# Reshaping an antibody's interface with ribosomal protein uS15

The starting design is an antibody Fv that sits against the helices of bacterial uS15, a protein of the small ribosomal subunit.

Target: MLKKEEKEQIIKLAQMHEKDTGSSGVQFLLLTAKINSLEDHVKKHKKDKQTQRTLLKLYAKRRKLRKYLIENYPEIYTKIRELL

Starting design: VH: QVQLVQSGAEVKKPGASVKVSCKASGYTFTDHNMHWVRQAPGQGLEWMGTIDPEDDITNYAQKFQGRVSMTRDTSTSTVYMELSSLRYEDTAVYYCARRPPPQFIGGVLRLGLGLAYWGQGTLVTVSS VL: QSVLTQPASVSGSPGQSITISCTGTSSDVGKLKFVSWYQQHPGKAPKLMIYEVSERPSGVSSRFSGSKSGNTASLTISGLQAEDEADYYCFSYLGPNNPVFGGGTKLTVL

Co-folded model of the target and the binder:
């Protein structure tokens, strides 16, 4: 799981506000990392339908969060995209 | 498999512009930023900037601000880097490059902060 | 200008271990988090050898290892081979969205 020091380094690297700590920017990065890991899992285990269904839910959640960031915190979104 | 294929070598005069292309394949083009890095003959690597192909958002190194323009064509999965007002010191090999995505490996977050995928390079020569 | 200092050259004999250093400042910018290392043979694109200080990408030999102590990152190559002769670059961030390469080190295999 993400350690406090690692979370702080992400926040610092992305120039996110302290009031946004644990915010939509960090959550977008964590969600993207989970999606990428599950995509690799599904490539190796094509019969795992439960993971495929989970991926669909995570894609929808990420799309909603991306829209929120673009509309409300475009500078943060740009910096998080550098980490993708 | 990720592949980045760049346009061919160019010879330009001082004051002209050059536009180098980088065609991407093997991944979802709009999901990943593209970086540009150059290397003058006998010199080290120099980061120039990035473009997000989804929304055209760019981030340029201060040294190139005002002279560099990065664009993309999503229909051909191609990124372009244009450098204007060329000088002799702009003679270099220009590379496009991409990071691996952030990922959990063994439960540990890996941000992928390294340029894992590189184009073959494009030599741009500025001479009279 | 580069704030990541590397020796201009290092040399070693086949079978030996060598270490290439990459030193930043003692500031937060110079703590060398997320350091990556690149190998470049003449006329070729750079190849990622190490990222996030010590992680090897798939396909990179275990002879290559990375570490960090204080504000200095190190790339160590054990069992030195002729094909290891190349230029080596470190890469890190000086601040948000401000990445920089070190000046590079030429490794000669004697």
């Amino acid at each position: 799981m993400l350690k406090k020091e690692e979370k702080e380094q992400i926040i610092k690297l992305a120039q996110m506000h302290e009031k946004d700590t644990g915010s939509s920017g960090v959550q977008f990065l964590l969600l993207t990392a989970k999606i990428n890991s599950l995509e690799d899992h599904v490539k190796k285990h094509k019969k795992d339908k439960q993971t495929q269904r989970t991926l669909l839910k995570l894609y929808a959640k990420r799309r909603k969060l991306r829209k929120y960031l673009i509309e409300n915190y475009p500078e943060i979104y740009t910096k998080i995209r550098e980490l993708l | 498999q990720v592949q980045l294929v760049q346009s061919g070598a160019e010879v330009k005069k001082p004051g002209a512009s050059v536009k180098v292309s980088c065609k991407a394949s093997g991944y979802t083009f709009t999901d990943h930023n593209m970086h540009w890095v150059r290397q003058a003959p006998g010199q080290g690597l120099e980061w120039m900037g990035t473009i997000d192909p989804e929304d055209d958002i760019t981030n340029y190194a201060q040294k190139f601000q005002g002279r560099v323009s990065m664009t993309r064509d999503t229909s051909t999965s191609t990124v372009y880097m244009e450098l204007s007002s060329l000088r002799y010191e702009d003679t270099a090999v220009y590379y496009c490059a991409r990071r691996p995505p952030p990922q959990f490996i063994g439960g540990v977050l890996r941000l992928g902060l390294g340029l894992a995928y590189w184009g073959q390079g494009t030599l741009v020569t500025v001479s009279s | 200008q580069s704030v990541l200092t590397q020796p201009a050259s290092v040399s070693g004999s086949p079978g030996q271990s060598i270490t290439i250093s990459c030193t930043g400042t003692s500031s937060d910018v110079g703590k060398l988090k997320f350091v990556s290392w690149y190998q470049q043979h003449p006329g070729k694109a750079p190849k990622l050898m190490i990222y996030e200080v010590s992680e090897r990408p798939s396909g990179v030999s275990s002879r290559f290892s990375g570490s960090k102590s204080g504000n200095t990152a190190s790339l160590t190559i054990s069992g030195l081979q002729a094909e290891d002769e190349a230029d080596y670059y470190c890469f890190s961030y000086l601040g948000p969205n401000n990445p920089v390469f070190g000046g590079g080190t030429k490794l000669t295999v004697l």

Numbering runs sequentially along each chain, without an antibody scheme. The long heavy-chain CDR-H3 loop lies across target L29, A33, N36 and S37. CDR-H1 and CDR-H2 gather around target R81, while the light chain reaches target Q9, L13, Q15 and E82.

All structures here are modeled, so every effect on binding is a prediction rather than a measurement. Each variant is compared with the baseline, the best design so far.

## Heavy-chain D to N at position 52

Heavy-chain D52 forms a salt bridge with target R81. What happens without its charge?

Prediction: The variant comes out far ahead and becomes the baseline. N52 hydrogen-bonds to R81, heavy-chain D31 gains a salt bridge with target R66, and heavy-chain E54 engages target Y77. A neutral amide may let this acidic loop settle while still holding the arginine.

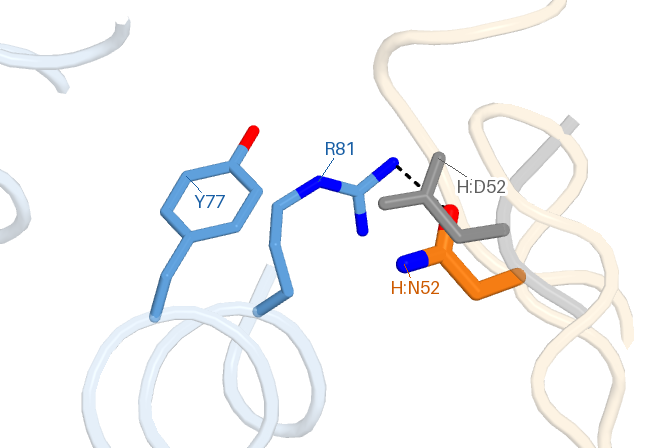
Heavy-chain D (gray) to N (orange) at position 52, with target Y77 and R81 in blue. These views use one predicted model apiece and draw its polar contacts as dashes; some don't hold up in repeat predictions, and the text doesn't count them.

## Heavy-chain N to T at position 52

Can threonine take over the hydrogen bond from heavy-chain N52 to target R81?

Prediction: Threonine comes out behind, so N52 stays. T52 only rests against R81, and the bonds to target R66 and Y77 disappear, although heavy-chain D55 gains a salt bridge with R81. Neutrality alone seems insufficient; the amide's geometry probably matters.

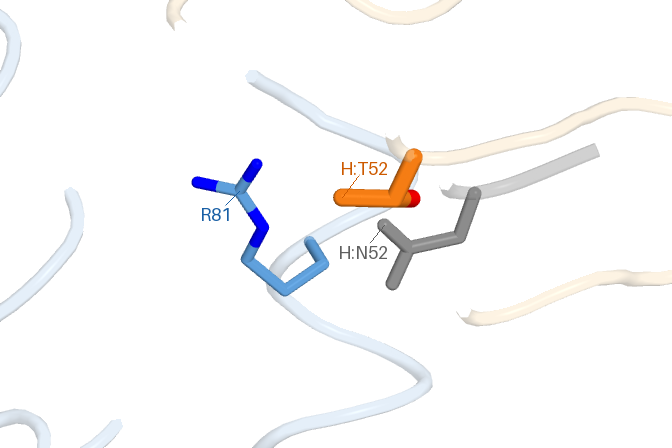
Heavy-chain N to T at position 52, beside target R81.

## Light-chain K to R at position 33, F to I at 34, N to Y at 97

Light-chain K33 and F34 touch target Q9 and L13 respectively, and light-chain N97 hydrogen-bonds to target E82. How does replacing all three fare?

Prediction: The combination finishes behind and is dropped. R33 grazes target E6, I34 has no lasting contact, and Y97 meets E82 and bonds to the target K79 backbone. Lost packing may be responsible, but no substitution can be singled out.

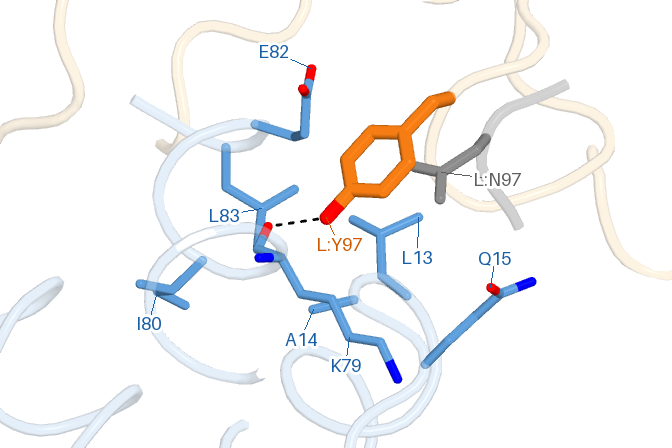
Light-chain N to Y at position 97, with target residues including K79, E82 and L83.

## Heavy-chain I to A at position 57 and F to S at 104, light-chain Y to F at 93

Heavy-chain I57 touches target T78, heavy-chain F104 covers target A33 and K34, and light-chain Y93 meets target L13. What do smaller side chains do?

Prediction: They come out behind, and the baseline stands. A57 leaves T78, F93 only brushes L13, and S104 loses K34 while staying against A33. Reduced nonpolar contact is a plausible shared cause.

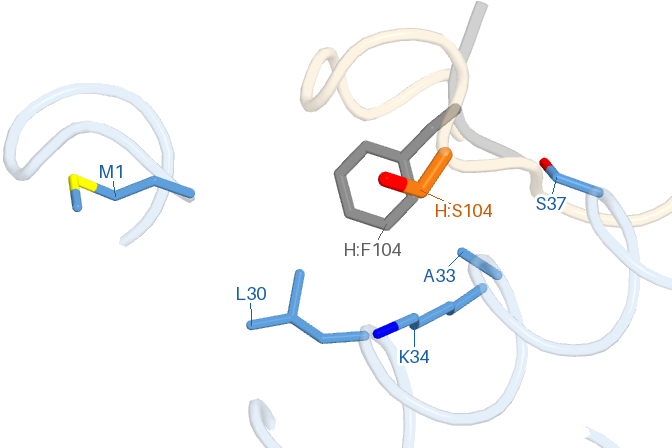
Heavy-chain F to S at position 104, near target A33, K34 and S37.

## Heavy-chain N to F at position 33

Heavy-chain N33 hydrogen-bonds to the backbone and side chain of target R81. How does an aromatic ring do here?

Prediction: It falls far behind, and N33 stays. The variant has no reliable modeled placement, so its contacts are unknown. Phenylalanine lacks the amide's hydrogen bonding and may also crowd the site.

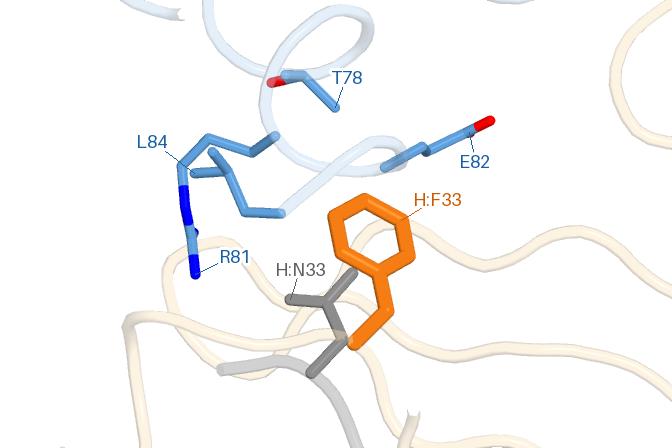
Heavy-chain N to F at position 33, with target T78, R81, E82 and L84.

## Light-chain N to H at position 97

Light-chain N97 hydrogen-bonds to target E82. What changes with histidine?

Prediction: The two come out about level, and N97 is retained. H97 makes no persistent contact with the target, suggesting that this hydrogen bond contributes little.

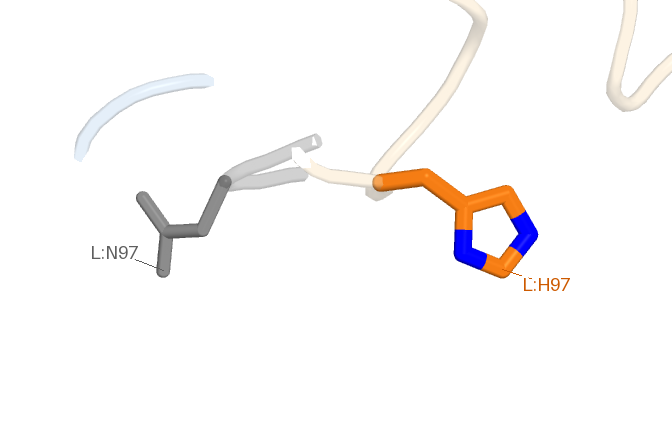
Light-chain N to H at position 97, with the old binder overlaid on the new pose and no target residue close enough to draw.

## Heavy-chain F to G at position 104

Heavy-chain F104 lies over target A33 and K34, and its backbone bonds to target S37. What if the side chain goes?

Prediction: Glycine lands far behind and is discarded. Its backbone bonds to A33 and S37, but the ring's packing vanishes, as does the salt bridge from heavy-chain D31 to target R66. The ring probably both covers the helix and steadies the loop.

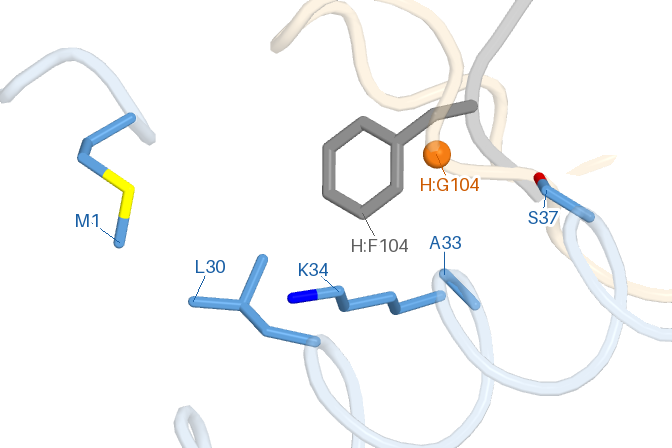
Heavy-chain F to G at position 104, near target A33, K34 and S37.

## Heavy-chain R to L at position 99

Heavy-chain R99 bonds to the backbone of target E82 and L83 and touches target L83 and L84. How does a nonpolar residue compare?

Prediction: Leucine comes out ahead and joins the baseline. L99 nestles against L84 and heavy-chain L113 gains contact with L83. These target leucines may prefer a greasy neighbor to a partly buried charge, even at the cost of hydrogen bonds.

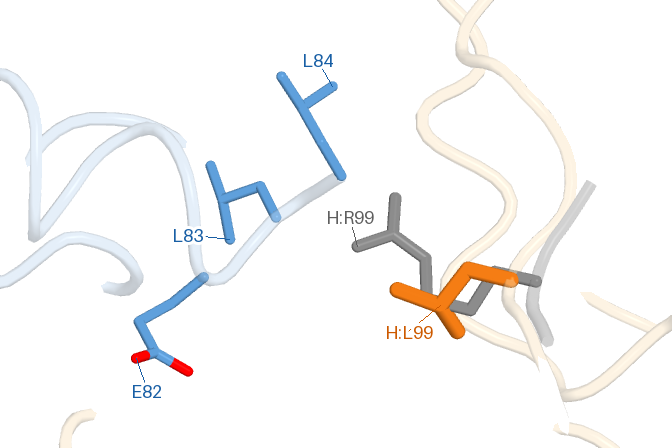
Heavy-chain R to L at position 99, beside target E82, L83 and L84.

## Light-chain K to A at position 33

Light-chain K33 leans on target Q9. Does trimming it matter?

Prediction: The variant finishes roughly even, leaving the baseline unchanged. Alanine has no stable target contact, so the lysine's touch appears dispensable.

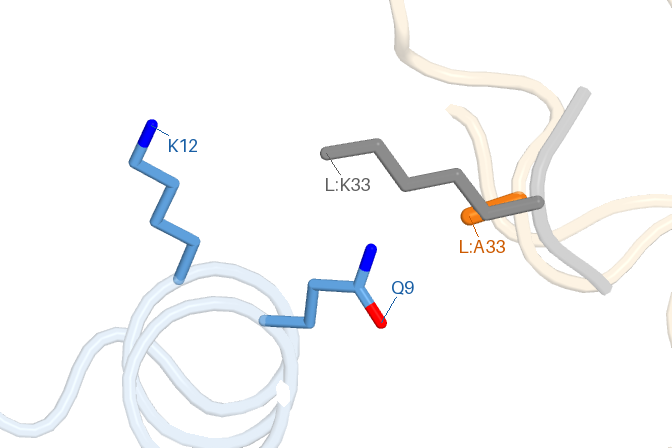
Light-chain K to A at position 33, with target Q9 and K12.

## Heavy-chain N to D at position 52, L to K at 99, F to Y at 104

On the heavy chain, N52 bonds to target R81, L99 touches target L84, and F104 covers target A33 and K34. What do two charges and a hydroxyl bring?

Prediction: This set comes out behind and is not kept. D52 bonds to target Y77, K99 bonds to the backbone of target L83 and L84, and Y104 preserves the ring's contacts. Heavy-chain T30 and N33 lose hydrogen bonds to R81. The charges may disturb that network, though their effects are not isolated.

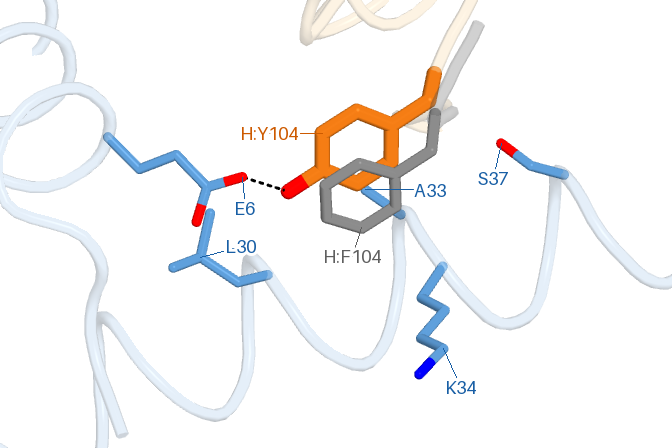
Heavy-chain F to Y at position 104, near target A33, K34 and S37.

## Heavy-chain H to F at position 32

Heavy-chain H32 only skims target R81 and L84. Does phenylalanine make a difference?

Prediction: It is about a tie, and H32 remains. F32 settles against L84, but the added contact brings no evident advantage.

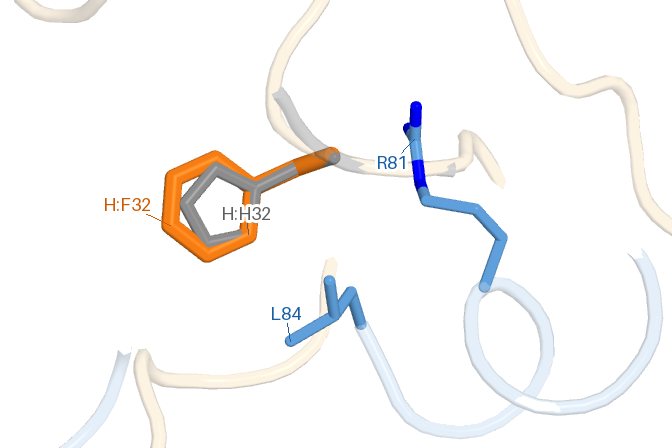
Heavy-chain H to F at position 32, beside target R81 and L84.

## Heavy-chain N to F at position 33, I to V at 57, G to L at 107

On the heavy chain, N33 bonds to target R81 and L84, I57 touches target T78, and G107 has no regular partner. How do these substitutions fare together?

Prediction: They come out far behind and are dropped, with no dependable model of the complex. F33 is the likeliest cause, since it produces the same result alone on an earlier baseline.

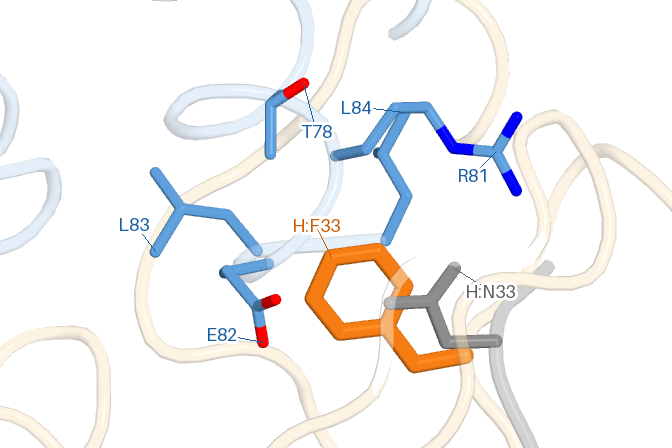
Heavy-chain N to F at position 33, overlaid on the earlier design's pose near target R81 and L84.

## Light-chain G to S at position 95

Light-chain G95 just brushes target L13. What does a small polar side chain do?

Prediction: Serine comes out about level and is not adopted. It finds no consistent target partner. Heavy-chain L99 gains target L83 while contacts with target T78 and Q9 lapse, shifts that may offset each other.

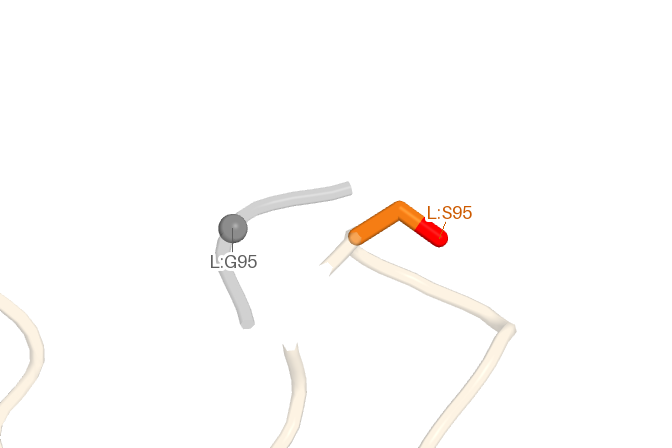
Light-chain G to S at position 95, with no target residue near enough to show.

## Heavy-chain L to I at position 109

Heavy-chain L109 rests against target L2. Does moving the side chain's branch point matter?

Prediction: Neither pulls ahead, so L109 stays. I109 reaches target I10 and A33 as well as L2; the contacts do not explain why this brings no gain.

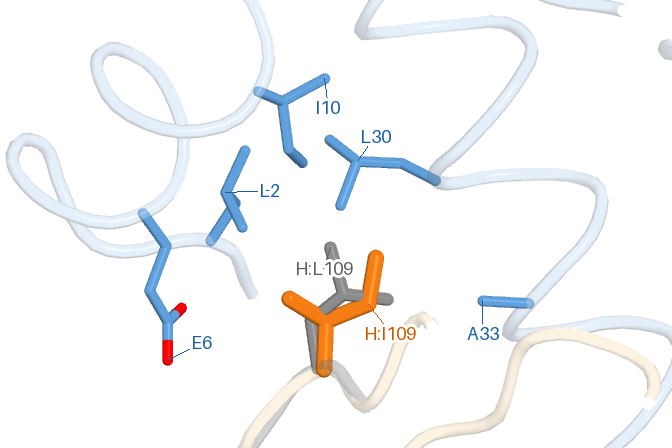
Heavy-chain L to I at position 109, near target L2, I10 and A33.

## Heavy-chain F to Y at position 104, light-chain K to A at 33 and P to V at 96

Heavy-chain F104 covers target A33 and K34, light-chain K33 touches target Q9, and light-chain P96 meets target Q15 through packing and a backbone hydrogen bond. What does this combination do?

Prediction: It comes out ahead and becomes the baseline. Y104 keeps the ring's contacts, the new alanine releases Q9, and V96 tucks against target A14, K79 and L83. Valine's nonpolar packing is a plausible explanation, since the alanine alone changes little, but neither valine nor tyrosine is tested separately.

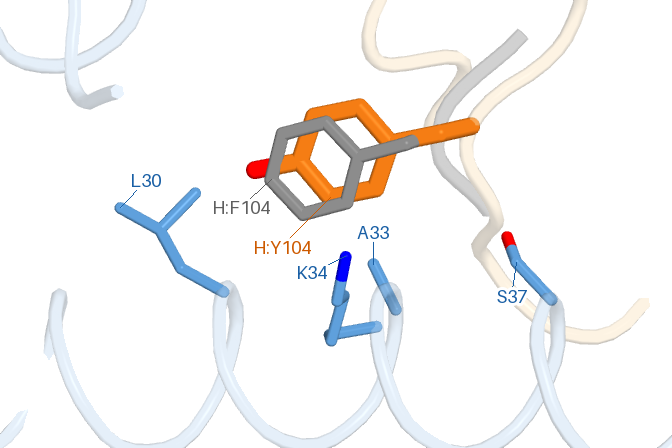
Heavy-chain F to Y at position 104, with target L30, A33, K34 and S37.

## What this target wants from a binder

The best design comes out far ahead of the start in the prediction, with a confidently modeled interface. It carries heavy-chain N52, L99 and Y104 and light-chain A33 and V96.

Final design: VH: QVQLVQSGAEVKKPGASVKVSCKASGYTFTDHNMHWVRQAPGQGLEWMGTINPEDDITNYAQKFQGRVSMTRDTSTSTVYMELSSLRYEDTAVYYCARLPPPQYIGGVLRLGLGLAYWGQGTLVTVSS VL: QSVLTQPASVSGSPGQSITISCTGTSSDVGKLAFVSWYQQHPGKAPKLMIYEVSERPSGVSSRFSGSKSGNTASLTISGLQAEDEADYYCFSYLGVNNPVFGGGTKLTVL

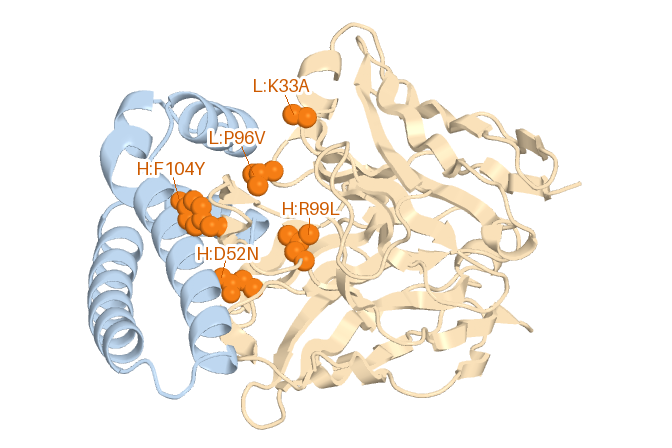
The final complex, with the target pale blue, the binder pale orange and side chains that differ from the start as orange spheres.

Around target R81, the predictions favor neutral hydrogen-bonding amides at heavy-chain positions 33 and 52. Beside target L83 and L84, they favor nonpolar side chains: leucine at heavy-chain 99 and possibly valine at light-chain 96. Over target A33 and K34, they favor an aromatic ring at heavy-chain 104.

On the heavy chain, they argue against phenylalanine at 33, aspartate or threonine at 52, a positive charge at 99 and removal of the ring at 104. Heavy-chain 32 and 109 and light-chain 33, 95 and 97 tolerate the single substitutions tried, so an extra contact or a lost one need not change predicted binding.